An aspartate sits at the very end of this target, a BLUF domain-containing protein, placing a negative charge just beyond a largely hydrophobic stretch of helix. The binder set against this site is a nanobody. Every structure here is a prediction, and every verdict on binding is calculated from those modelled interfaces, not measured.

The target sequence is: MLVRLIYASRACAAITHETIDGILASSRQRNPQQGITGVLCYSDTIFVQVLEGGRDQVNRLYGRLLRDERHQDVILLAYESIDERQYSSWTMGKIRLDKINRSLLLKYSVSGELNPYDVSSCSTVALLNELASTAAFAQRD

The nanobody starts as: DVQLQESGGGLVQAGGSLRLSCAASGSVDNIKYMGWWRQAPGKEREFVARIILGALEALADSVKGRFTISIDSAENTLALQMNRLKPEDTAVYYCFARGSGRYWGQGTQVTVSS

Modelled complex:
Amino acid sequence: MLVRLIYASRACAAITHETIDGILASSRQRNPQQGITGVLCYSDTIFVQVLEGGRDQVNRLYGRLLRDERHQDVILLAYESIDERQYSSWTMGKIRLDKINRSLLLKYSVSGELNPYDVSSCSTVALLNELASTAAFAQRD
Amino acid sequence: DVQLQESGGGLVQAGGSLRLSCAASGSVDNIKYMGWWRQAPGKEREFVARIILGALEALADSVKGRFTISIDSAENTLALQMNRLKPEDTAVYYCFARGSGRYWGQGTQVTVSS
Repeated sequence: MLVRLIYASRACAAITHETIDGILASSRQRNPQQGITGVLCYSDTIFVQVLEGGRDQVNRLYGRLLRDERHQDVILLAYESIDERQYSSWTMGKIRLDKINRSLLLKYSVSGELNPYDVSSCSTVALLNELASTAAFAQRD
Repeated sequence: DVQLQESGGGLVQAGGSLRLSCAASGSVDNIKYMGWWRQAPGKEREFVARIILGALEALADSVKGRFTISIDSAENTLALQMNRLKPEDTAVYYCFARGSGRYWGQGTQVTVSS
């Protein structure tokens, strides 16, 4: 049974290139063995992560993430059963939240800033879905 | 309509670097992705790199680790940083934008000598 889990969290320390590289290296080594795919989005202080995989594997990983001391204020934005992966070609991709196209940010937020603590979870999920579907479109185009 | 203007091509020795730029103007609001394609003499045009909605990058396997793509959304300027150039990178490089249609620049020549 495949699920998609999306959460946001606040970093306890400023997010550096080394921080992201370390997280991605661990994820890219571990996730294929657990059948987990997804994307890590980040700013200077906020993480947003999409995880897709088997229910047990995703639930277990989320439990570990809730206990990770490198971030706090973890909020669950979405948890749903899925029929197919949207991020199947991504062992763990990365997206800088501050680089997302301004017109796309304005489509889903009042200010043109995506703060998952201030916008609806539906809006955050819709933005991420548009990024993913546009990526799939570009690959086939 | 979107107009694309490339710059930064030229002649460089193997191992050298070049930075290509592409300025986009016109109806730029609905651009879904921009990128770079190249065409060597006698060969088909091939994908080099693209950037989707300003944020998501993809590069051809042959250039990963050597080329970097970026975009300045405020300036609508796409860049391709090309490092550790090889003679097989010799080609005309075309800027591409996908919006309501497909838009191509006129191309800029990159020649890498041994």

Numbering runs sequentially along each chain, not by an antibody scheme, and all mutations are in the nanobody. At the start, its Tyr33 (CDR1) hydrogen-bonds to that terminal aspartate, Asp141, while its Arg98 and Arg102 (CDR3) form salt bridges to it. CDR2 lies against the target's helix from Leu131 to Ala138 and reaches the loop residues Trp90 and Asn101. Each step mutates the incumbent, the best design so far.

The first step, G54E in CDR2, is computed to be strongly unfavorable. The glycine only grazes the target's Lys99, and with glutamate there is no reliable model of the complex. An acid near a lysine looks attractive on paper, but the loop may need glycine's small size or backbone freedom.

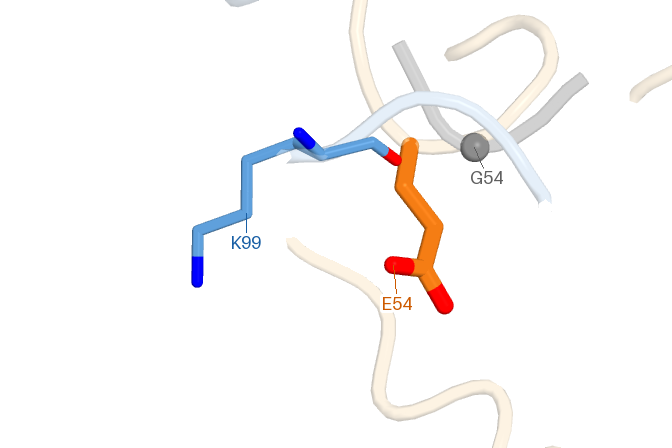
G54E near the target's Lys99, with the old side chain in gray, the new one in orange and the target in blue. Only one of the repeated predictions is pictured each time, with dashes for its possible hydrogen bonds; a bond that most other predictions lack is treated as absent in the text.

Next, L56M with R102N underperforms badly in silico. Leu56 in CDR2 rests against the target's Trp90, and Arg102 supplies a charge for the target's Asp141 that asparagine lacks. The variant cannot be placed with confidence, and either mutation could be responsible.

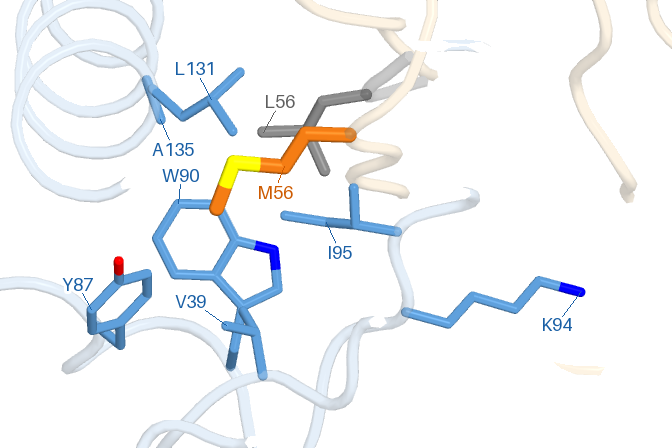
L56M among target residues including Val39, Tyr87, Trp90 and Ile95.

L53S, in CDR2, is computed to be very unfavorable. The leucine lies against the target's Asn101, Leu131 and Thr134 and shares a backbone hydrogen bond with Asn101. Serine leaves the docking uncertain, which suggests that the starting design leans on that nonpolar bulk.

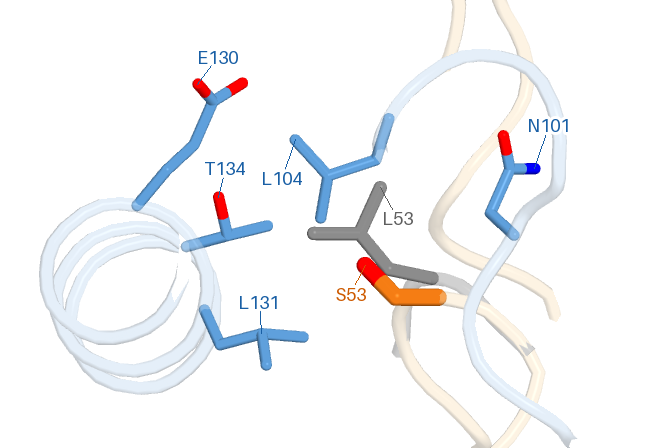
L53S overlaid on the earlier pose, near the target's Asn101, Leu131 and Thr134.

With R102D, the nanobody underperforms by a wide margin in silico. A salt-bridge partner for the target's Asp141 becomes a like charge, and no dependable complex emerges. Repulsion is a plausible cause.

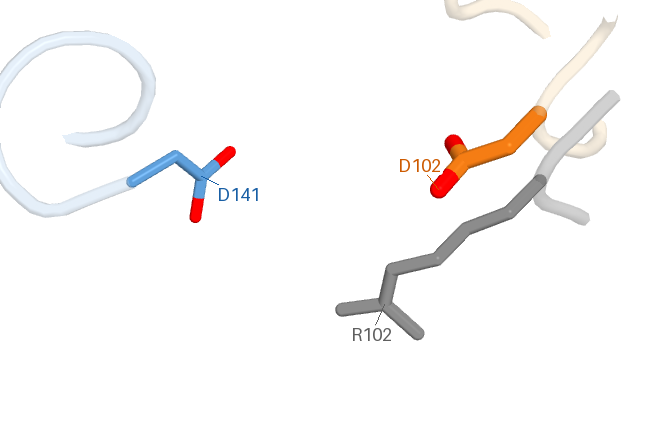
R102D beside the target's Asp141.

Two CDR1 mutations, D29Q and K32N, are together computed to be highly unfavorable. In the incumbent, Asp29 brushes the target's Ser103 and Lys32 leans on the target's Phe137. Asparagine may be too short and polar to cover that ring, but the model is too uncertain to show it.

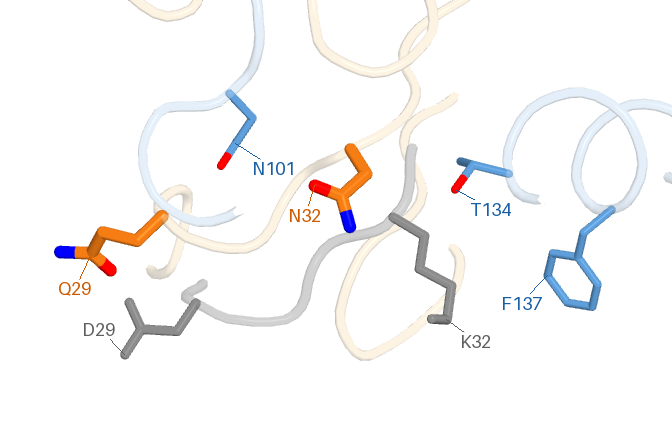
K32N and D29Q with the target's Asn101, Thr134 and Phe137.

Pairing R50Y with R98L underperforms heavily in silico. Arg50 in CDR2 touches the target's Ala138, while Arg98 lies against the target's Phe137 and pairs with Asp141. The variant has no trustworthy placement. Leucine cannot form the salt bridge, though the tyrosine may contribute to the loss too.

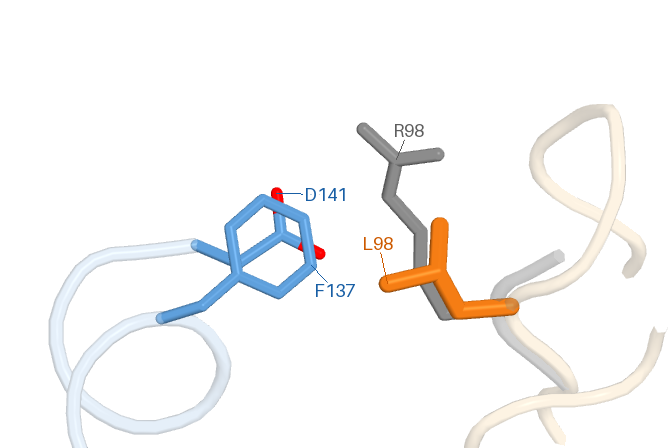
R98L overlaid on the earlier pose, with the target's Phe137 and Asp141.

The combination of Y33R and R98K is computed to be strongly unfavorable. Tyr33 covers the target's Phe137 and Ala138 besides bonding to Asp141, and Arg98 works the same corner. The binding mode becomes uncertain, so extra positive charge apparently cannot stand in for these particular shapes.

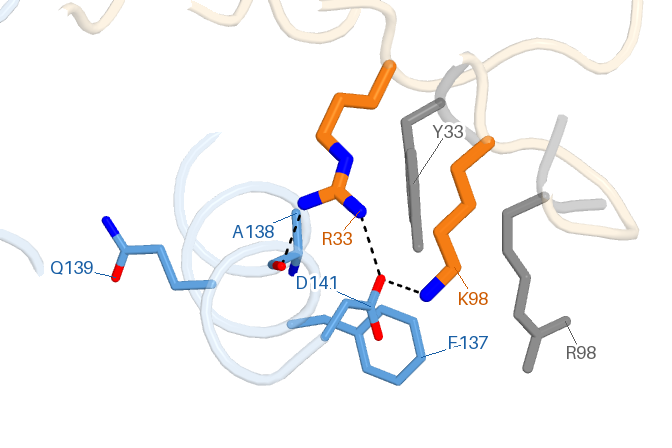
Y33R and R98K around the target's Phe137, Ala138 and Asp141.

R50F, on its own, greatly underperforms the starting design in silico, which thus remains the incumbent. Arginine's modest contact with the target's Ala138 does not explain so large an effect, and the phenylalanine variant offers no reliable structure to inspect.

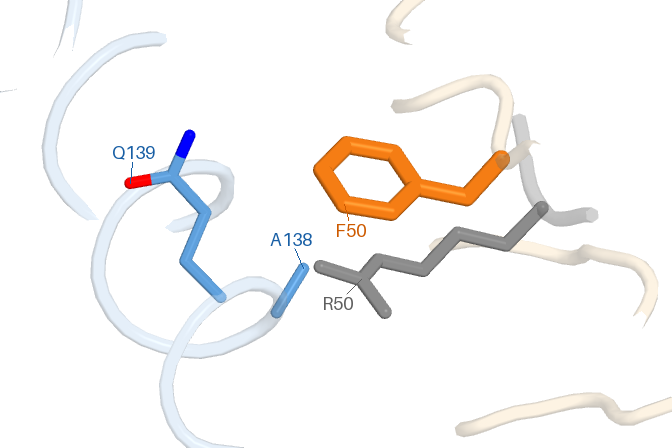
R50F near the target's Ala138 and Gln139.

In CDR1, I31F is computed to be favorable and becomes the incumbent. Isoleucine has no consistent target contact, whereas Phe31 hydrogen-bonds through its backbone to the target's Asn101, as the nanobody's Asp29 and Gly54 now also do. Its Leu53 shifts from packing against the target's Asn101 to Leu104. Since the new bonds come from backbone, the ring probably acts indirectly, by settling the loops.

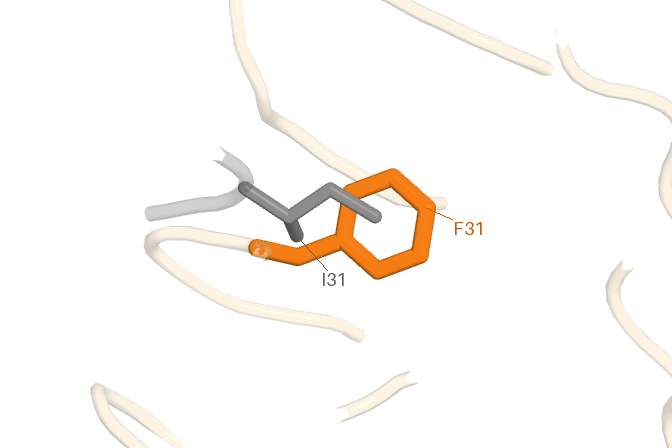
I31F, with no target residue close enough to be drawn.

On that background, K32L with L53S outperforms in silico, and both are carried forward. Lys32 by now only skims the target's Thr134, while leucine nestles against Thr134 and Phe137, a natural match for a nonpolar side chain. Ser53 gives up contact with the target's Leu104, Leu131 and Thr134 but keeps the backbone bond to Asn101, though the nanobody's Gly54 loses its own. L53S alone is very costly in the starting design, so Phe31, Leu32 or both seem to make that leucine dispensable.

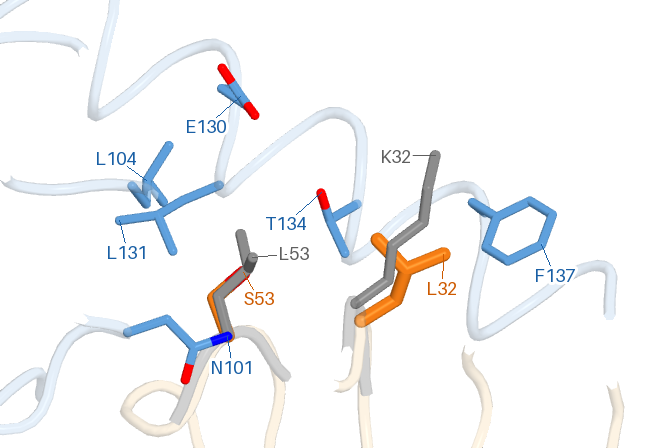
L53S and K32L with target residues including Asn101, Leu131, Thr134 and Phe137.

R50Y together with G54N is computed to be very unfavorable. Tyrosine extends the contact from the target's Ala138 to Ala135 and Gln139, while Asn54 remains as marginal as glycine. Elsewhere, the nanobody's Phe31 loses its bond to the target's Asn101, and its Glu57 loses a recently gained backbone bond to the target's Trp90. More contact at one position need not improve the whole.

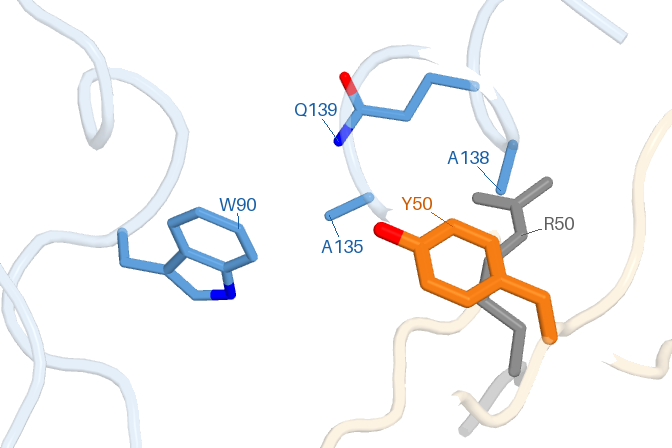
R50Y with the target's Trp90, Ala135, Ala138 and Gln139.

The conservative R102K underperforms in silico, plainly but not drastically. Lysine keeps the salt bridge to the target's Asp141, though the bond from the nanobody's Glu57 to the target's Trp90 disappears. Arginine's broad guanidinium group may meet the carboxylate with better geometry.

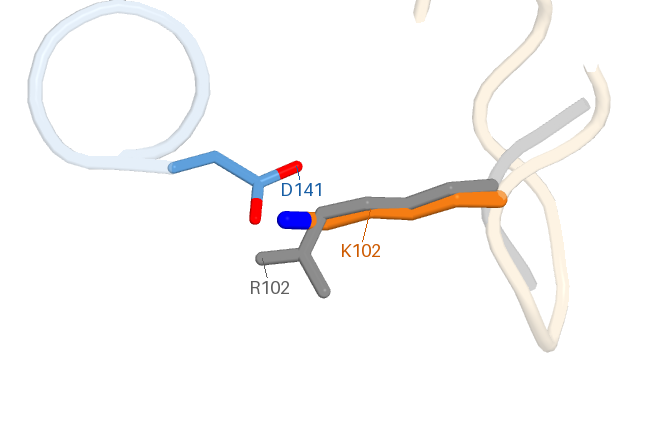
R102K beside the target's Asp141.

G54W is computed to be highly unfavorable. Unlike glycine, tryptophan presses against the target's Asn101, but the nanobody's Phe31 loses its bond there, and its Leu32 and Ala55 come away from the target's Thr134 and Lys99. As with glutamate and asparagine, a side chain here may disturb the surrounding fit.

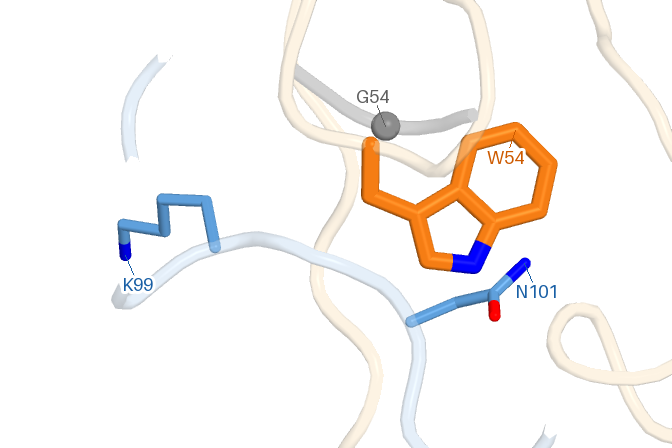
G54W with the target's Lys99 and Asn101.

L56I comes out about neutral in silico and is not kept. Isoleucine retains leucine's contacts with the target's Trp90 and Ile95 and adds Leu131, while the nanobody's Glu57 loses its backbone bond. This hydrophobic patch seems to accept either branched shape.

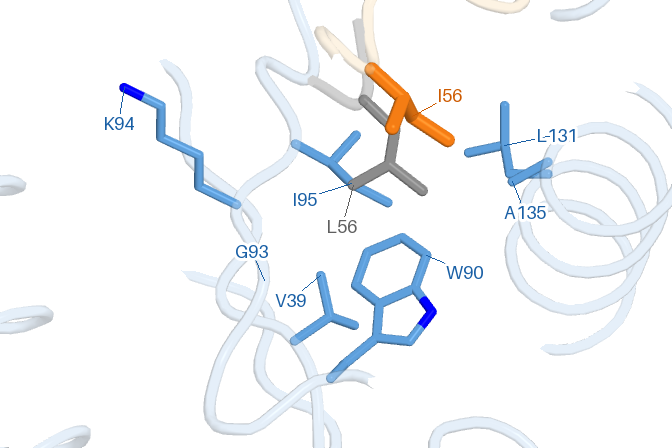
L56I among target residues including Val39, Trp90, Ile95 and Leu131.

A step combining E57D and R102Y underperforms severely in silico. Asp57 in CDR2 lacks glutamate's backbone bond to the target's Trp90. Tyr102 hydrogen-bonds to the target's Asp141 but has no charge to offer it, and the nanobody's Leu32 slips off the target's Phe137. Either mutation could drive the decline.

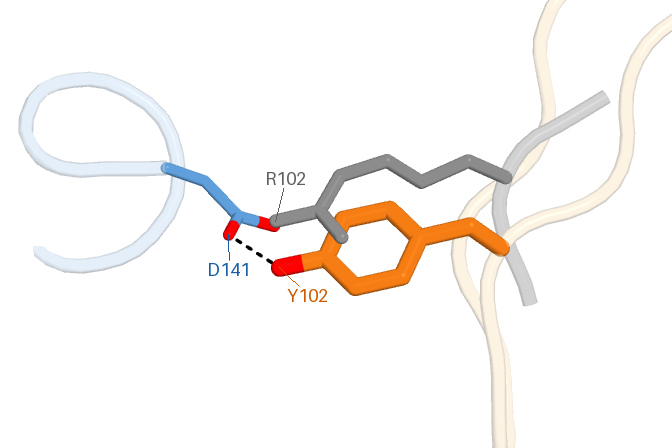
R102Y beside the target's Asp141.

L32D with L56R is computed to be strongly unfavorable. The two leucines cover the target's Thr134 and Phe137 on one side and its Trp90 and Ile95 on the other. No convincing complex is predicted, probably because burying charges against these largely nonpolar surfaces is costly.

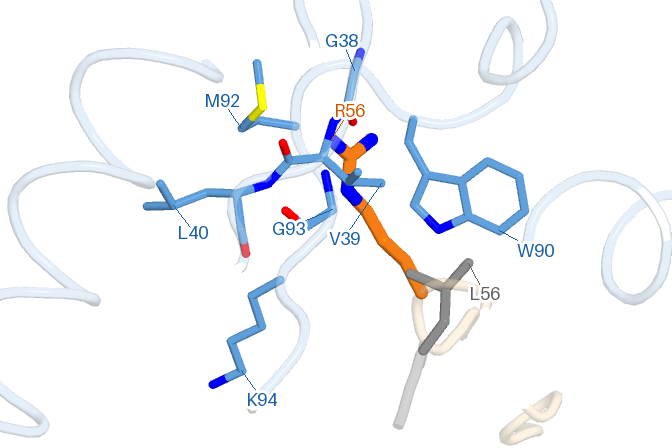
L56R overlaid on the earlier pose, near the target's Val39, Trp90 and Gly93.

A58D, in CDR2, outperforms the incumbent in silico and replaces it. Alanine hardly reaches the target's Trp90, whereas aspartate rests against it and hydrogen-bonds to the target's Gln139. The nanobody's Arg50 also gains a bond to the backbone of the target's Ala138, and its Asp29 a backbone bond to the target's Ser103. The carboxylate likely secures a polar rim beside the hydrophobic patch.

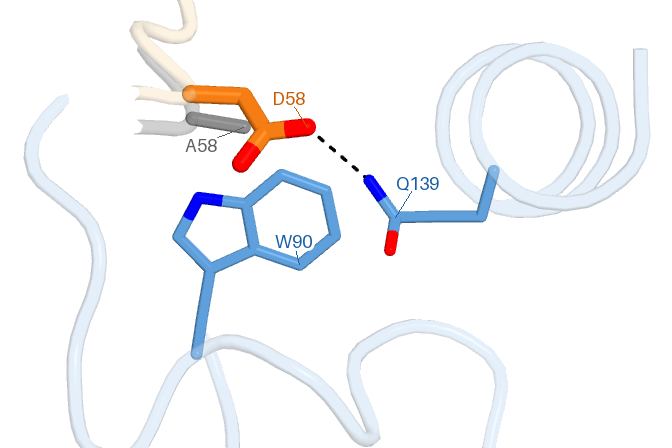
A58D with the target's Trp90 and Gln139.

I52Y, in the same loop, is computed to be very unfavorable. Both side chains touch the target's Trp90, Thr134, Ala135 and Ala138, but with tyrosine the nanobody's Asp29, Leu32 and Leu56 lose the target's Ser103, Thr134 and Val39, respectively. The larger ring may wedge the surfaces apart.

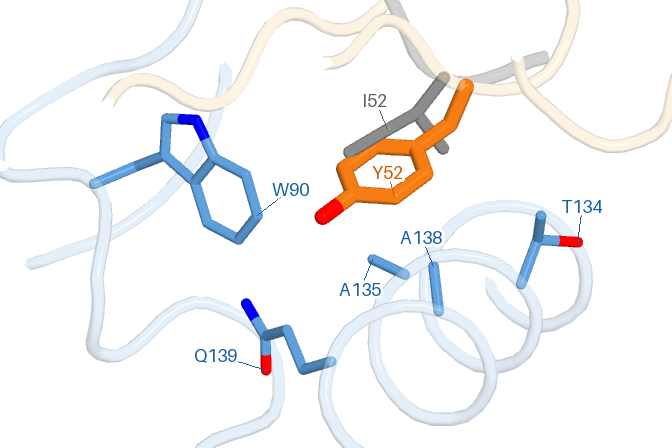
I52Y with the target's Trp90, Thr134, Ala135 and Ala138.

The best design overall carries I31F, K32L, L53S and A58D. It far outperforms the start in silico, and its interface is predicted with confidence.

Its sequence is: DVQLQESGGGLVQAGGSLRLSCAASGSVDNFLYMGWWRQAPGKEREFVARIISGALEDLADSVKGRFTISIDSAENTLALQMNRLKPEDTAVYYCFARGSGRYWGQGTQVTVSS

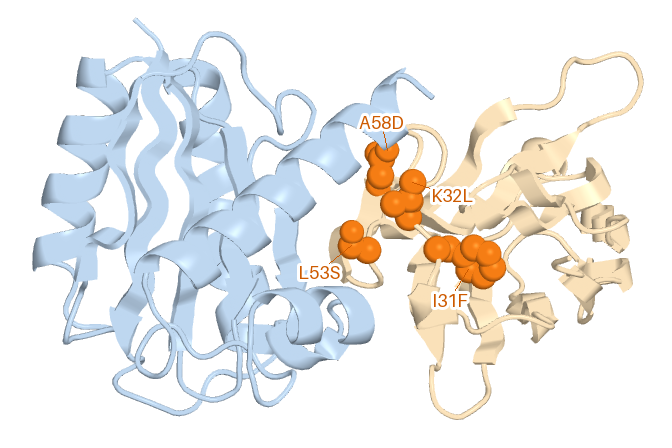
The final complex, with the target in pale blue, the nanobody in pale orange and the mutated side chains as orange spheres.

The predictions favor a binder that surrounds the target's Asp141 with Tyr33, Arg98 and Arg102, where even lysine at 102 falls short. They favor medium-sized aliphatic side chains on the nonpolar surface: Leu32 against the target's Thr134 and Phe137, Ile52 between the target's Trp90 and the helix, and leucine or isoleucine at 56 against the target's Trp90 and Ile95. At the edges, they favor Asp58 facing the target's Gln139, Arg50 by the target's Ala138, and loops that present backbone to the target's Asn101, with phenylalanine at 31 and glycine at 54.

They disfavor aromatic rings at binder positions 50 and 52, larger residues at 54, loss of the positive charge at 102, and charges introduced at 32 and 56 together. Serine at 53 is supported only in the company of Phe31 and Leu32, so a mutation is best judged in the design that will carry it.